# Side-chain changes in a minibinder against a reverse transcriptase zinc-binding domain

A surface that mixes exposed aromatic rings and leucines with lysines and arginines poses a double problem: a binder must cover the nonpolar groups without stranding the positive charges beside them. Here that surface belonged to a reverse transcriptase zinc-binding domain-containing protein from Solanaceae, and the starting design was a helical minibinder of 73 residues.

Target sequence: MNVLKHSFISWLVMRKKLLTKDRTLKMKITEDSDCMLCVGNTESIEHLFFECTYSRLCLAEVLKWLGMNIQNMEVTGIWRRMTRIAKGKIERSFTKAVLAAVIYHIWKARNESIWRKRVPRPQVVLEQIQHACKYRCLEIIQKKKSKGNMS

Starting binder: DFIKEFVKLFNSNESIRKKFFKYFGLDNPYEQKEVAETLESLSKEELSEEEEKEFSEGINEFFKELIKEELSK

The predicted pose of the binder on its target:
């Protein structure tokens, strides 16, 4: 139940601070820079989270699940559009939680792929994201009800 | 520098390091090593005032949860 774990990783991604393989190769920490979630691409922050076919599939399915129709967006564009659609503080807080959950679980899938030498099925990742989003939604709604019920 | 001080604490205190990993769901050694390297990299960067504030707020939330857990024992 720790929404902050998603926020830390998403912050690293959004501020371009996460050490992806393209960076660790230059630092001579790793021996290759290949993306483990797709074939034939270098792992950069931009690729892993926003260009990789695996990650775009996960994001597209999450957006479809939420009833959103967002296309051909870079990271900042997707973030901006989702926050624009969210009209209130609660909706914006939920939108941020959704994006953080997507980033976090793609990162976990990438780590699992490296650690276990096996790429998780995108449906597994989608289910993890959906569970995180549902839990966060209930938490936000209960906070709102507590304040509203008392006024 | 808040970030440098946090990274120094993280590197020198096994208990804090383990609780940090648990809090952020870092379950395997690969993730733990990569996050530790990312933190070290952050401590060497010139972060904007906004970035420093965001980082410190996130770490303060971690410490608040840590203290809450210790008080509930």
């Amino acid at each position: 139940m720790n929404v902050l774990k998603h926020s830390f990783i998403s912050w690293l991604v959004m501020r371009k601070k996460l050490l992806t393989k393209d960076r660790t190769l230059k630092m001579k920490i790793t021996e290759d820079s290949d993306c483990m979630l797709c074939v034939g691409n270098t792992e950069s922050i931009e690729h892993l989270f926003f260009e990789c076919t695996y990650s775009r599939l996960c994001l597209a399915e999450v957006l479809k699940w939420l009833g959103m129709n967002i296309q051909n967006m870079e990271v900042t564009g997707i973030w901006r559009r989702m926050t624009r659609i969210a009209k209130g503080k609660i909706e914006r807080s939920f939108t941020k939680a959704v994006l953080a959950a997507v980033i976090y679980h793609i990162w976990k899938a990438r780590n699992e792929s490296i650690w276990r030498k096996r790429v998780p099925r995108p449906q597994v990742v989608l289910e993890q994201i959906q569970h995180a989003c549902k839990y966060r939604c209930l938490e936000i709604i209960q906070k709102k009800k507590s304040k509203g019920n008392m006024s | 520098d808040f970030i440098k001080e946090f990274v120094k604490l993280f590197n020198s205190n096994e208990s804090i390091r383990k609780k940090f990993f648990k809090y952020f769901g870092l379950d395997n050694p690969y993730e733990q090593k990569e996050v530790a390297e990312t933190l070290e990299s952050l401590s060497k960067e010139e972060l904007s005032e906004e970035e420093e504030k965001e980082f410190s707020e996130g770490i303060n939330e971690f410490f608040k949860e840590l203290i809450k857990e210790e008080l509930s024992k």

All structures and outcomes below were computed, not measured. Each variant was made from, and compared with, the best design at the time, called the incumbent.

## 1. Glu31→Asp

Glu31, in binder helix 3, lay against target Trp107, formed a salt bridge with Lys108 and hydrogen-bonded to Asn111. Relative to the incumbent, aspartate made the design a far poorer predicted binder. No reliable bound arrangement emerged. Since the charge was retained, the shorter side chain probably could not reach its partners.

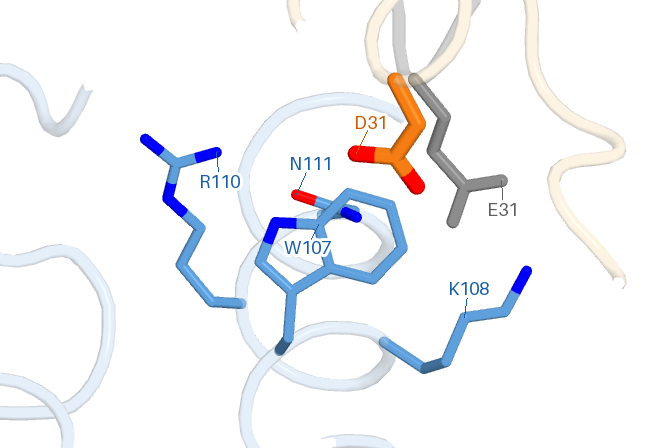
Glu31→Asp overlaid on the incumbent's pose, with the old side chain gray, the new one orange, and target Trp107, Lys108, Arg110 and Asn111 blue. Each close-up shows one of several predicted models, with close polar atoms joined by dashes; the text goes by what most predictions agree on, which may be fewer bonds.

## 2. Glu51→Asp

In binder helix 4, Glu51 touched target Arg15 and paired with Lys17. The aspartate variant was predicted to bind less avidly than the incumbent. Asp51 contacted target Trp11 and moved its salt bridge to Arg15. That arginine already had acidic partners, so the exchange may not have repaid the loss of Lys17.

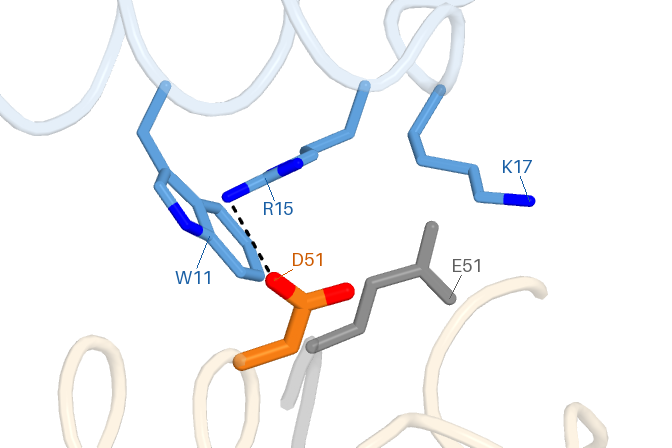
Glu51→Asp with target Trp11, Arg15 and Lys17.

## 3. Phe20→Leu

Phe20, in binder helix 2, rested against target Phe8. The binder with leucine roughly matched the incumbent in predicted binding and was not retained. Leu20 made no consistent target contact, suggesting that this aromatic contact contributed little.

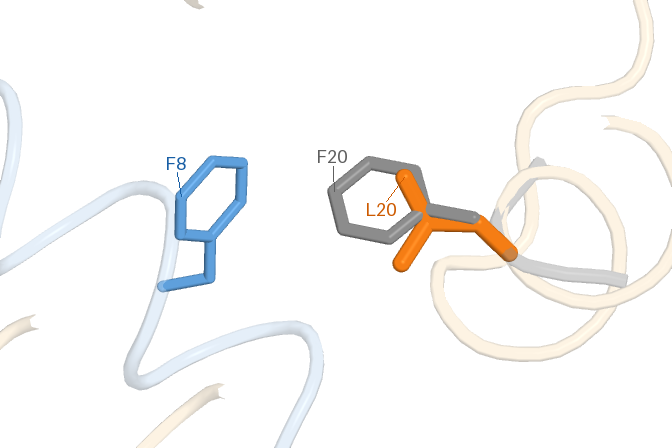
Phe20→Leu with target Phe8.

## 4. Gly25→Ile

Gly25, in the binder loop after helix 2, hydrogen-bonded through its backbone to target Lys108. With isoleucine there, the complex was expected to be less stable. The binder's placement was uncertain, but a β-branched residue may have disfavored a loop shape available to glycine.

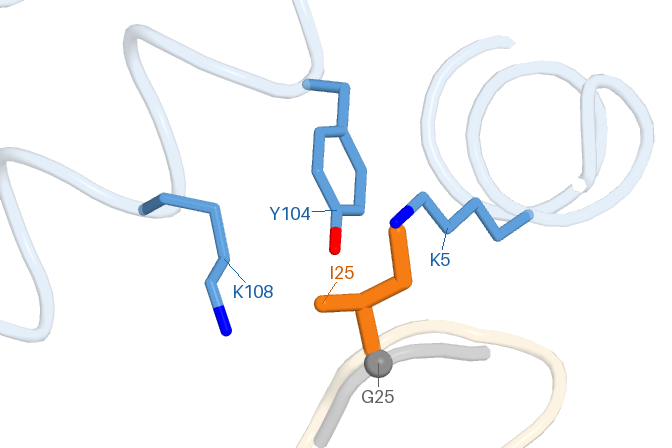
Gly25→Ile overlaid on the incumbent's pose, with target Lys5, Tyr104 and Lys108.

## 5. Phe55→Tyr

Phe55, in binder helix 4, sat against target Trp11. Tyrosine made the design a poorer predicted binder than the incumbent. Tyr55 touched both Trp11 and Lys17 of the target, but binder Glu50 lost its salt bridge to target Arg15, Glu51 its contact with that arginine, and Glu54 its hydrogen bond to target Trp11. Accommodating the hydroxyl apparently disturbed this acidic cluster.

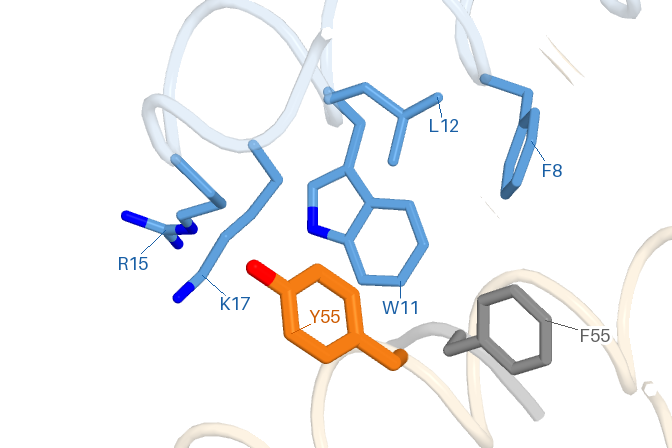
Phe55→Tyr with target Phe8, Trp11, Leu12, Arg15 and Lys17.

## 6. Glu31→Phe

An aromatic ring replaced the binder carboxylate that engaged target Lys108 and Asn111 beside Trp107. This variant was predicted to bind far less avidly than the incumbent. It could not be positioned with confidence. The ring could supply neither of glutamate's polar bonds and may also have been too bulky.

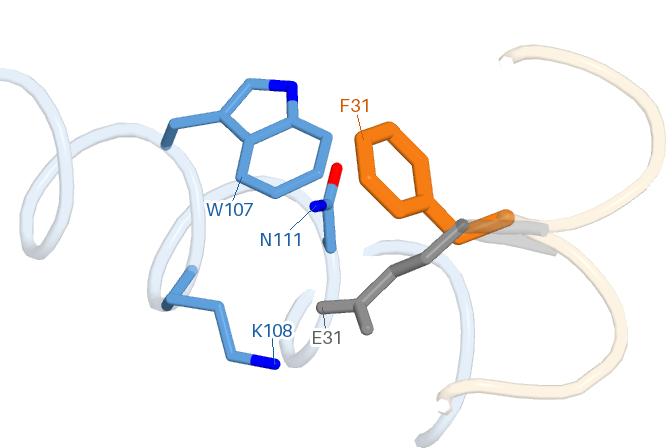
Glu31→Phe overlaid on the incumbent's pose, with target Trp107, Lys108 and Asn111.

## 7. Tyr23→Ile

Tyr23, in binder helix 2, leaned on target Leu4. The binder with isoleucine was predicted to outbind the incumbent and replaced it. Ile23 only grazed target Leu4 and Lys5, while binder Val35 gained a contact with target Phe8. The benefit may therefore have been indirect, with the smaller side chain letting helix 3 settle closer.

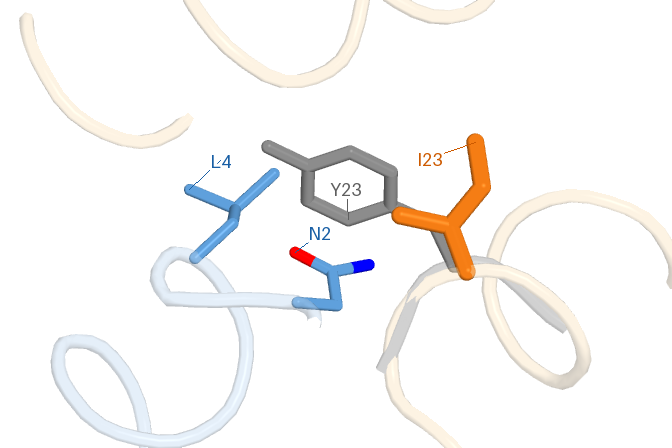
Tyr23→Ile with target Asn2 and Leu4.

## 8. Glu31→Met

In the binder now carrying Ile23, methionine replaced the glutamate facing target Trp107, Lys108 and Asn111. The complex was expected to be far less stable. No dependable binding geometry was found. A long, flexible side chain without a carboxylate seemed insufficient.

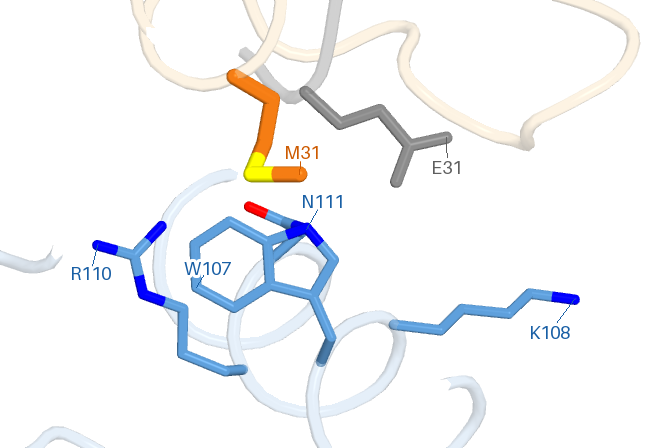
Glu31→Met with target Trp107, Lys108, Arg110 and Asn111.

## 9. Pro29→Arg

Pro29 began binder helix 3 and lay against target Trp115. Relative to the incumbent, arginine gave a poorer predicted binder. Arg29 found no lasting partner, and binder Asn28 also lost contact with that tryptophan. Proline's rigid ring had probably both covered the indole and positioned the neighboring loop.

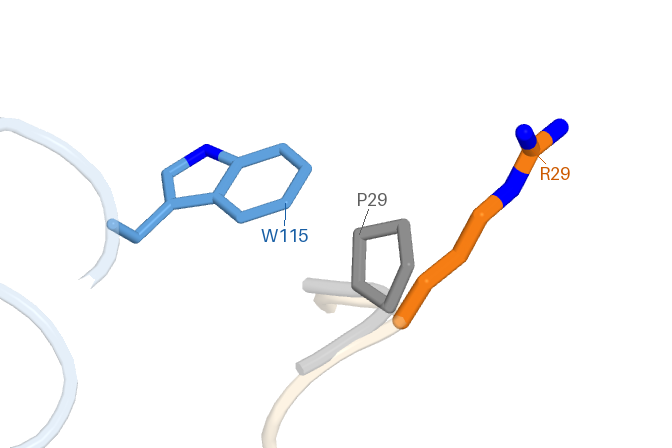
Pro29→Arg with target Trp115.

## 10. Glu31→Gln

This change neutralized binder Glu31, the partner of target Trp107, Lys108 and Asn111, while preserving its shape. The variant was predicted to bind far less avidly than the incumbent. Gln31 touched only Asn111, and target Lys108 also lost its bonds to binder Gly25 and Asp27. The negative charge may thus have held the lysine in place for the loop as well.

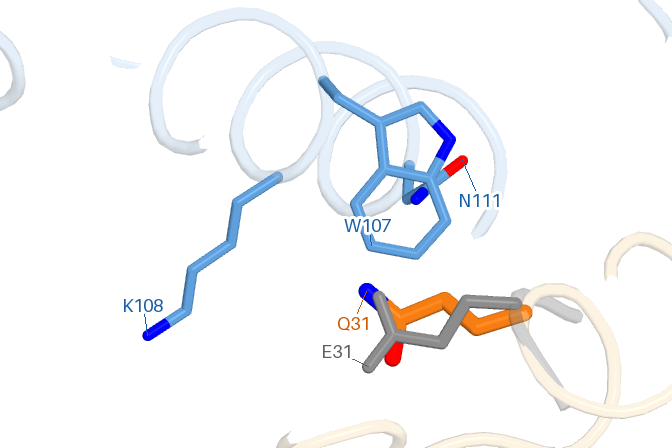
Glu31→Gln with target Trp107, Lys108 and Asn111.

## 11. Pro29→Val

Valine, nonpolar and of similar size, replaced the binder proline resting on target Trp115. This binder underperformed the incumbent in the prediction. Like arginine, valine made no persistent target contact, which suggested that proline's geometry mattered beyond its hydrophobicity.

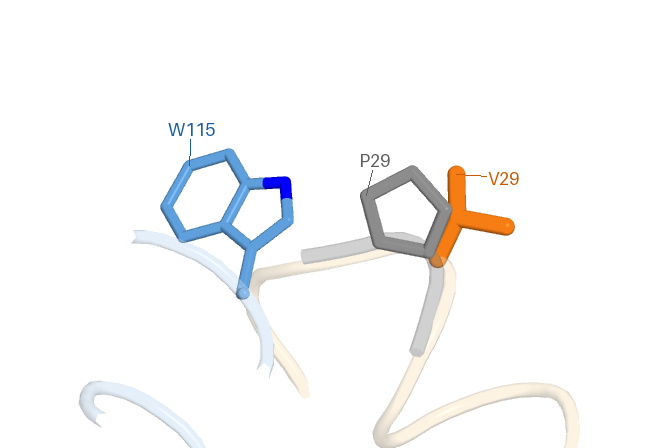
Pro29→Val with target Trp115.

## 12. Tyr30→Glu

In the incumbent, Tyr30 of helix 3 contacted target Arg110 and Ile114. With glutamate there, the complex was expected to be less stable. Glu30 touched target Trp115 instead, while binder Asn28 and Pro29 lost that contact and binder Thr38 lost a hydrogen bond to the backbone of target Leu19. The acid formed no salt bridge and apparently unsettled the start of the helix.

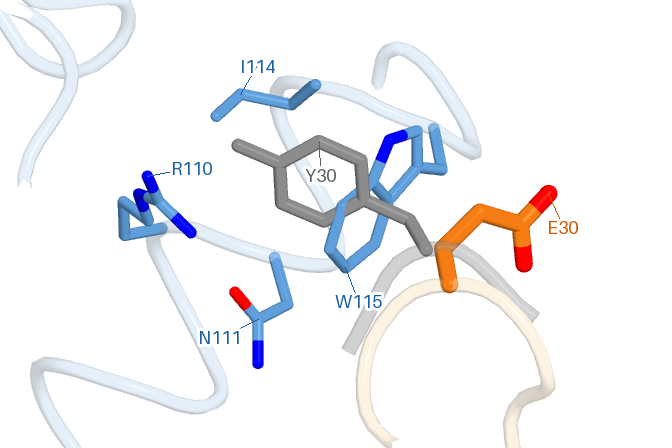
Tyr30→Glu with target Arg110, Asn111, Ile114 and Trp115.

## 13. Gly58→Ile

Gly58, in binder helix 4, made only glancing contact with target Leu4. Isoleucine made the design a better predicted binder, and it became the incumbent. Ile58 lay against target Phe8 and Trp11. Elsewhere, binder Tyr30 gained contact with target Trp115, although binder Thr38 lost its hydrogen bond to target Leu19. The new side chain probably filled empty space beside the two rings and may also have steadied the helix.

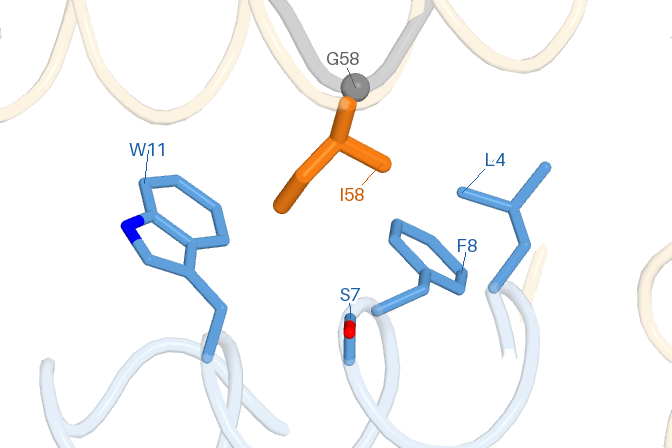
Gly58→Ile with target Leu4, Ser7, Phe8 and Trp11.

## 14. Glu31→Met

With Ile23 and Ile58 in place, binder Glu31 still engaged target Trp107, Lys108 and Asn111. The methionine variant was predicted to bind less avidly than the incumbent. Met31 touched all three but made no polar bonds. Binder Gly25 lost its hydrogen bond to target Lys108, and binder Thr38 and Leu42 lost contact with target Leu19 and Trp11, respectively. The penalty was milder than in variant 8, perhaps because Ile58 helped anchor the binder.

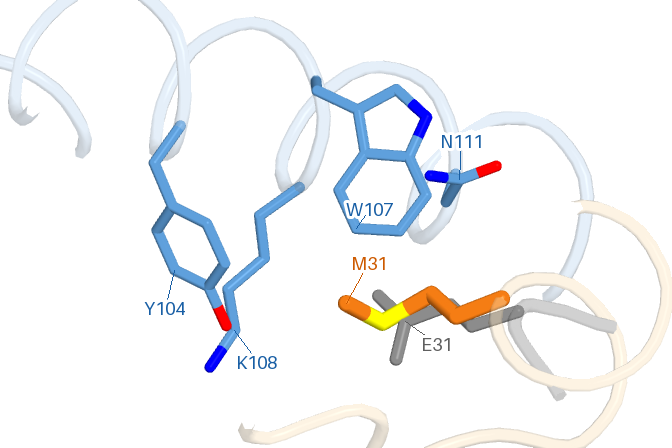
Glu31→Met with target Tyr104, Trp107, Lys108 and Asn111.

## 15. Glu31→Gln

In the same incumbent, an amide replaced the carboxylate bonded to target Lys108 and Asn111. This binder was predicted to underperform the incumbent by a wide margin. Gln31 again touched only Asn111, binder Tyr30 lost contact with that asparagine, and binder Gly25 no longer bonded to target Lys108. The added nonpolar contacts seemed unable to replace the charge.

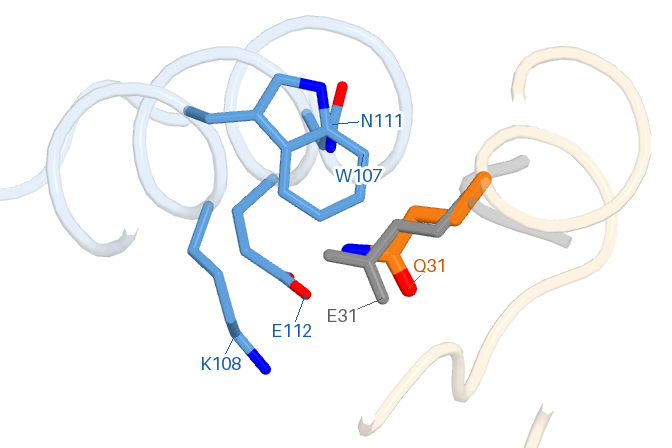
Glu31→Gln with target Trp107, Lys108, Asn111 and Glu112.

## 16. Tyr30→Gln

Binder Tyr30 now hydrogen-bonded to target Arg110 and touched Asn111, Ile114 and Trp115. With glutamine, the complex was expected to be about as stable as before, and the incumbent stayed. Gln30 kept only the Ile114 contact. Binder Thr38 regained its hydrogen bond to target Leu19, while binder Gly25 lost one to target Tyr104. The contacts did not fully explain this tolerance, but the contrast with glutamate, albeit in an earlier incumbent, implicated charge more than loss of the ring.

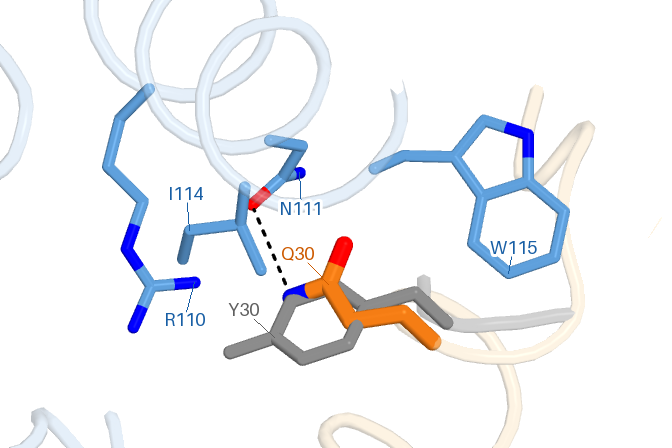
Tyr30→Gln with target Arg110, Asn111, Ile114 and Trp115.

## The resulting design and the target's preferences

The best design carried Tyr23→Ile/Gly58→Ile. It had a confidently modelled interface and was predicted to bind far better than the starting design.

Final binder: DFIKEFVKLFNSNESIRKKFFKIFGLDNPYEQKEVAETLESLSKEELSEEEEKEFSEIINEFFKELIKEELSK

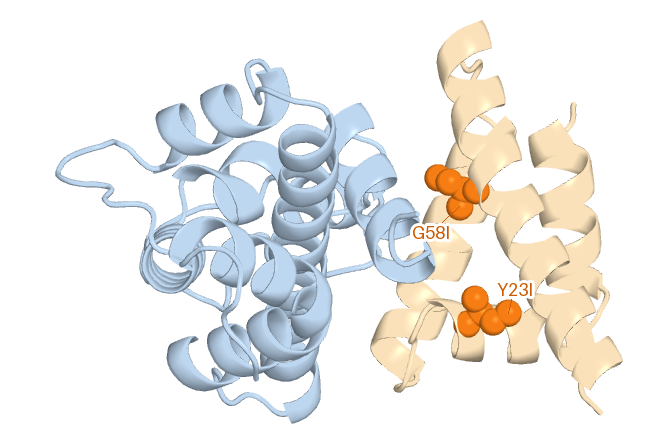
The final complex, with the target pale blue, the binder pale orange and the side chains from Tyr23→Ile/Gly58→Ile as orange spheres.

The predictions most strongly favored glutamate at binder position 31, where both length and charge appeared necessary to engage target Lys108 and Asn111. Nearby, they favored glycine at 25, whose backbone met target Tyr104 and Lys108, and proline at 29 against target Trp115. In helix 4, they favored glutamate at 51 to reach target Lys17, phenylalanine at 55 against target Trp11, and isoleucine at 58 to cover target Phe8 and Trp11.

At binder position 23, the smaller isoleucine was preferred to tyrosine, while position 20 tolerated leucine and position 30 glutamine. The predictions argued against shortening the glutamates at 31 and 51, removing the charge at 31, replacing Gly25 or Pro29, placing an acid at 30, or adding a hydroxyl at 55.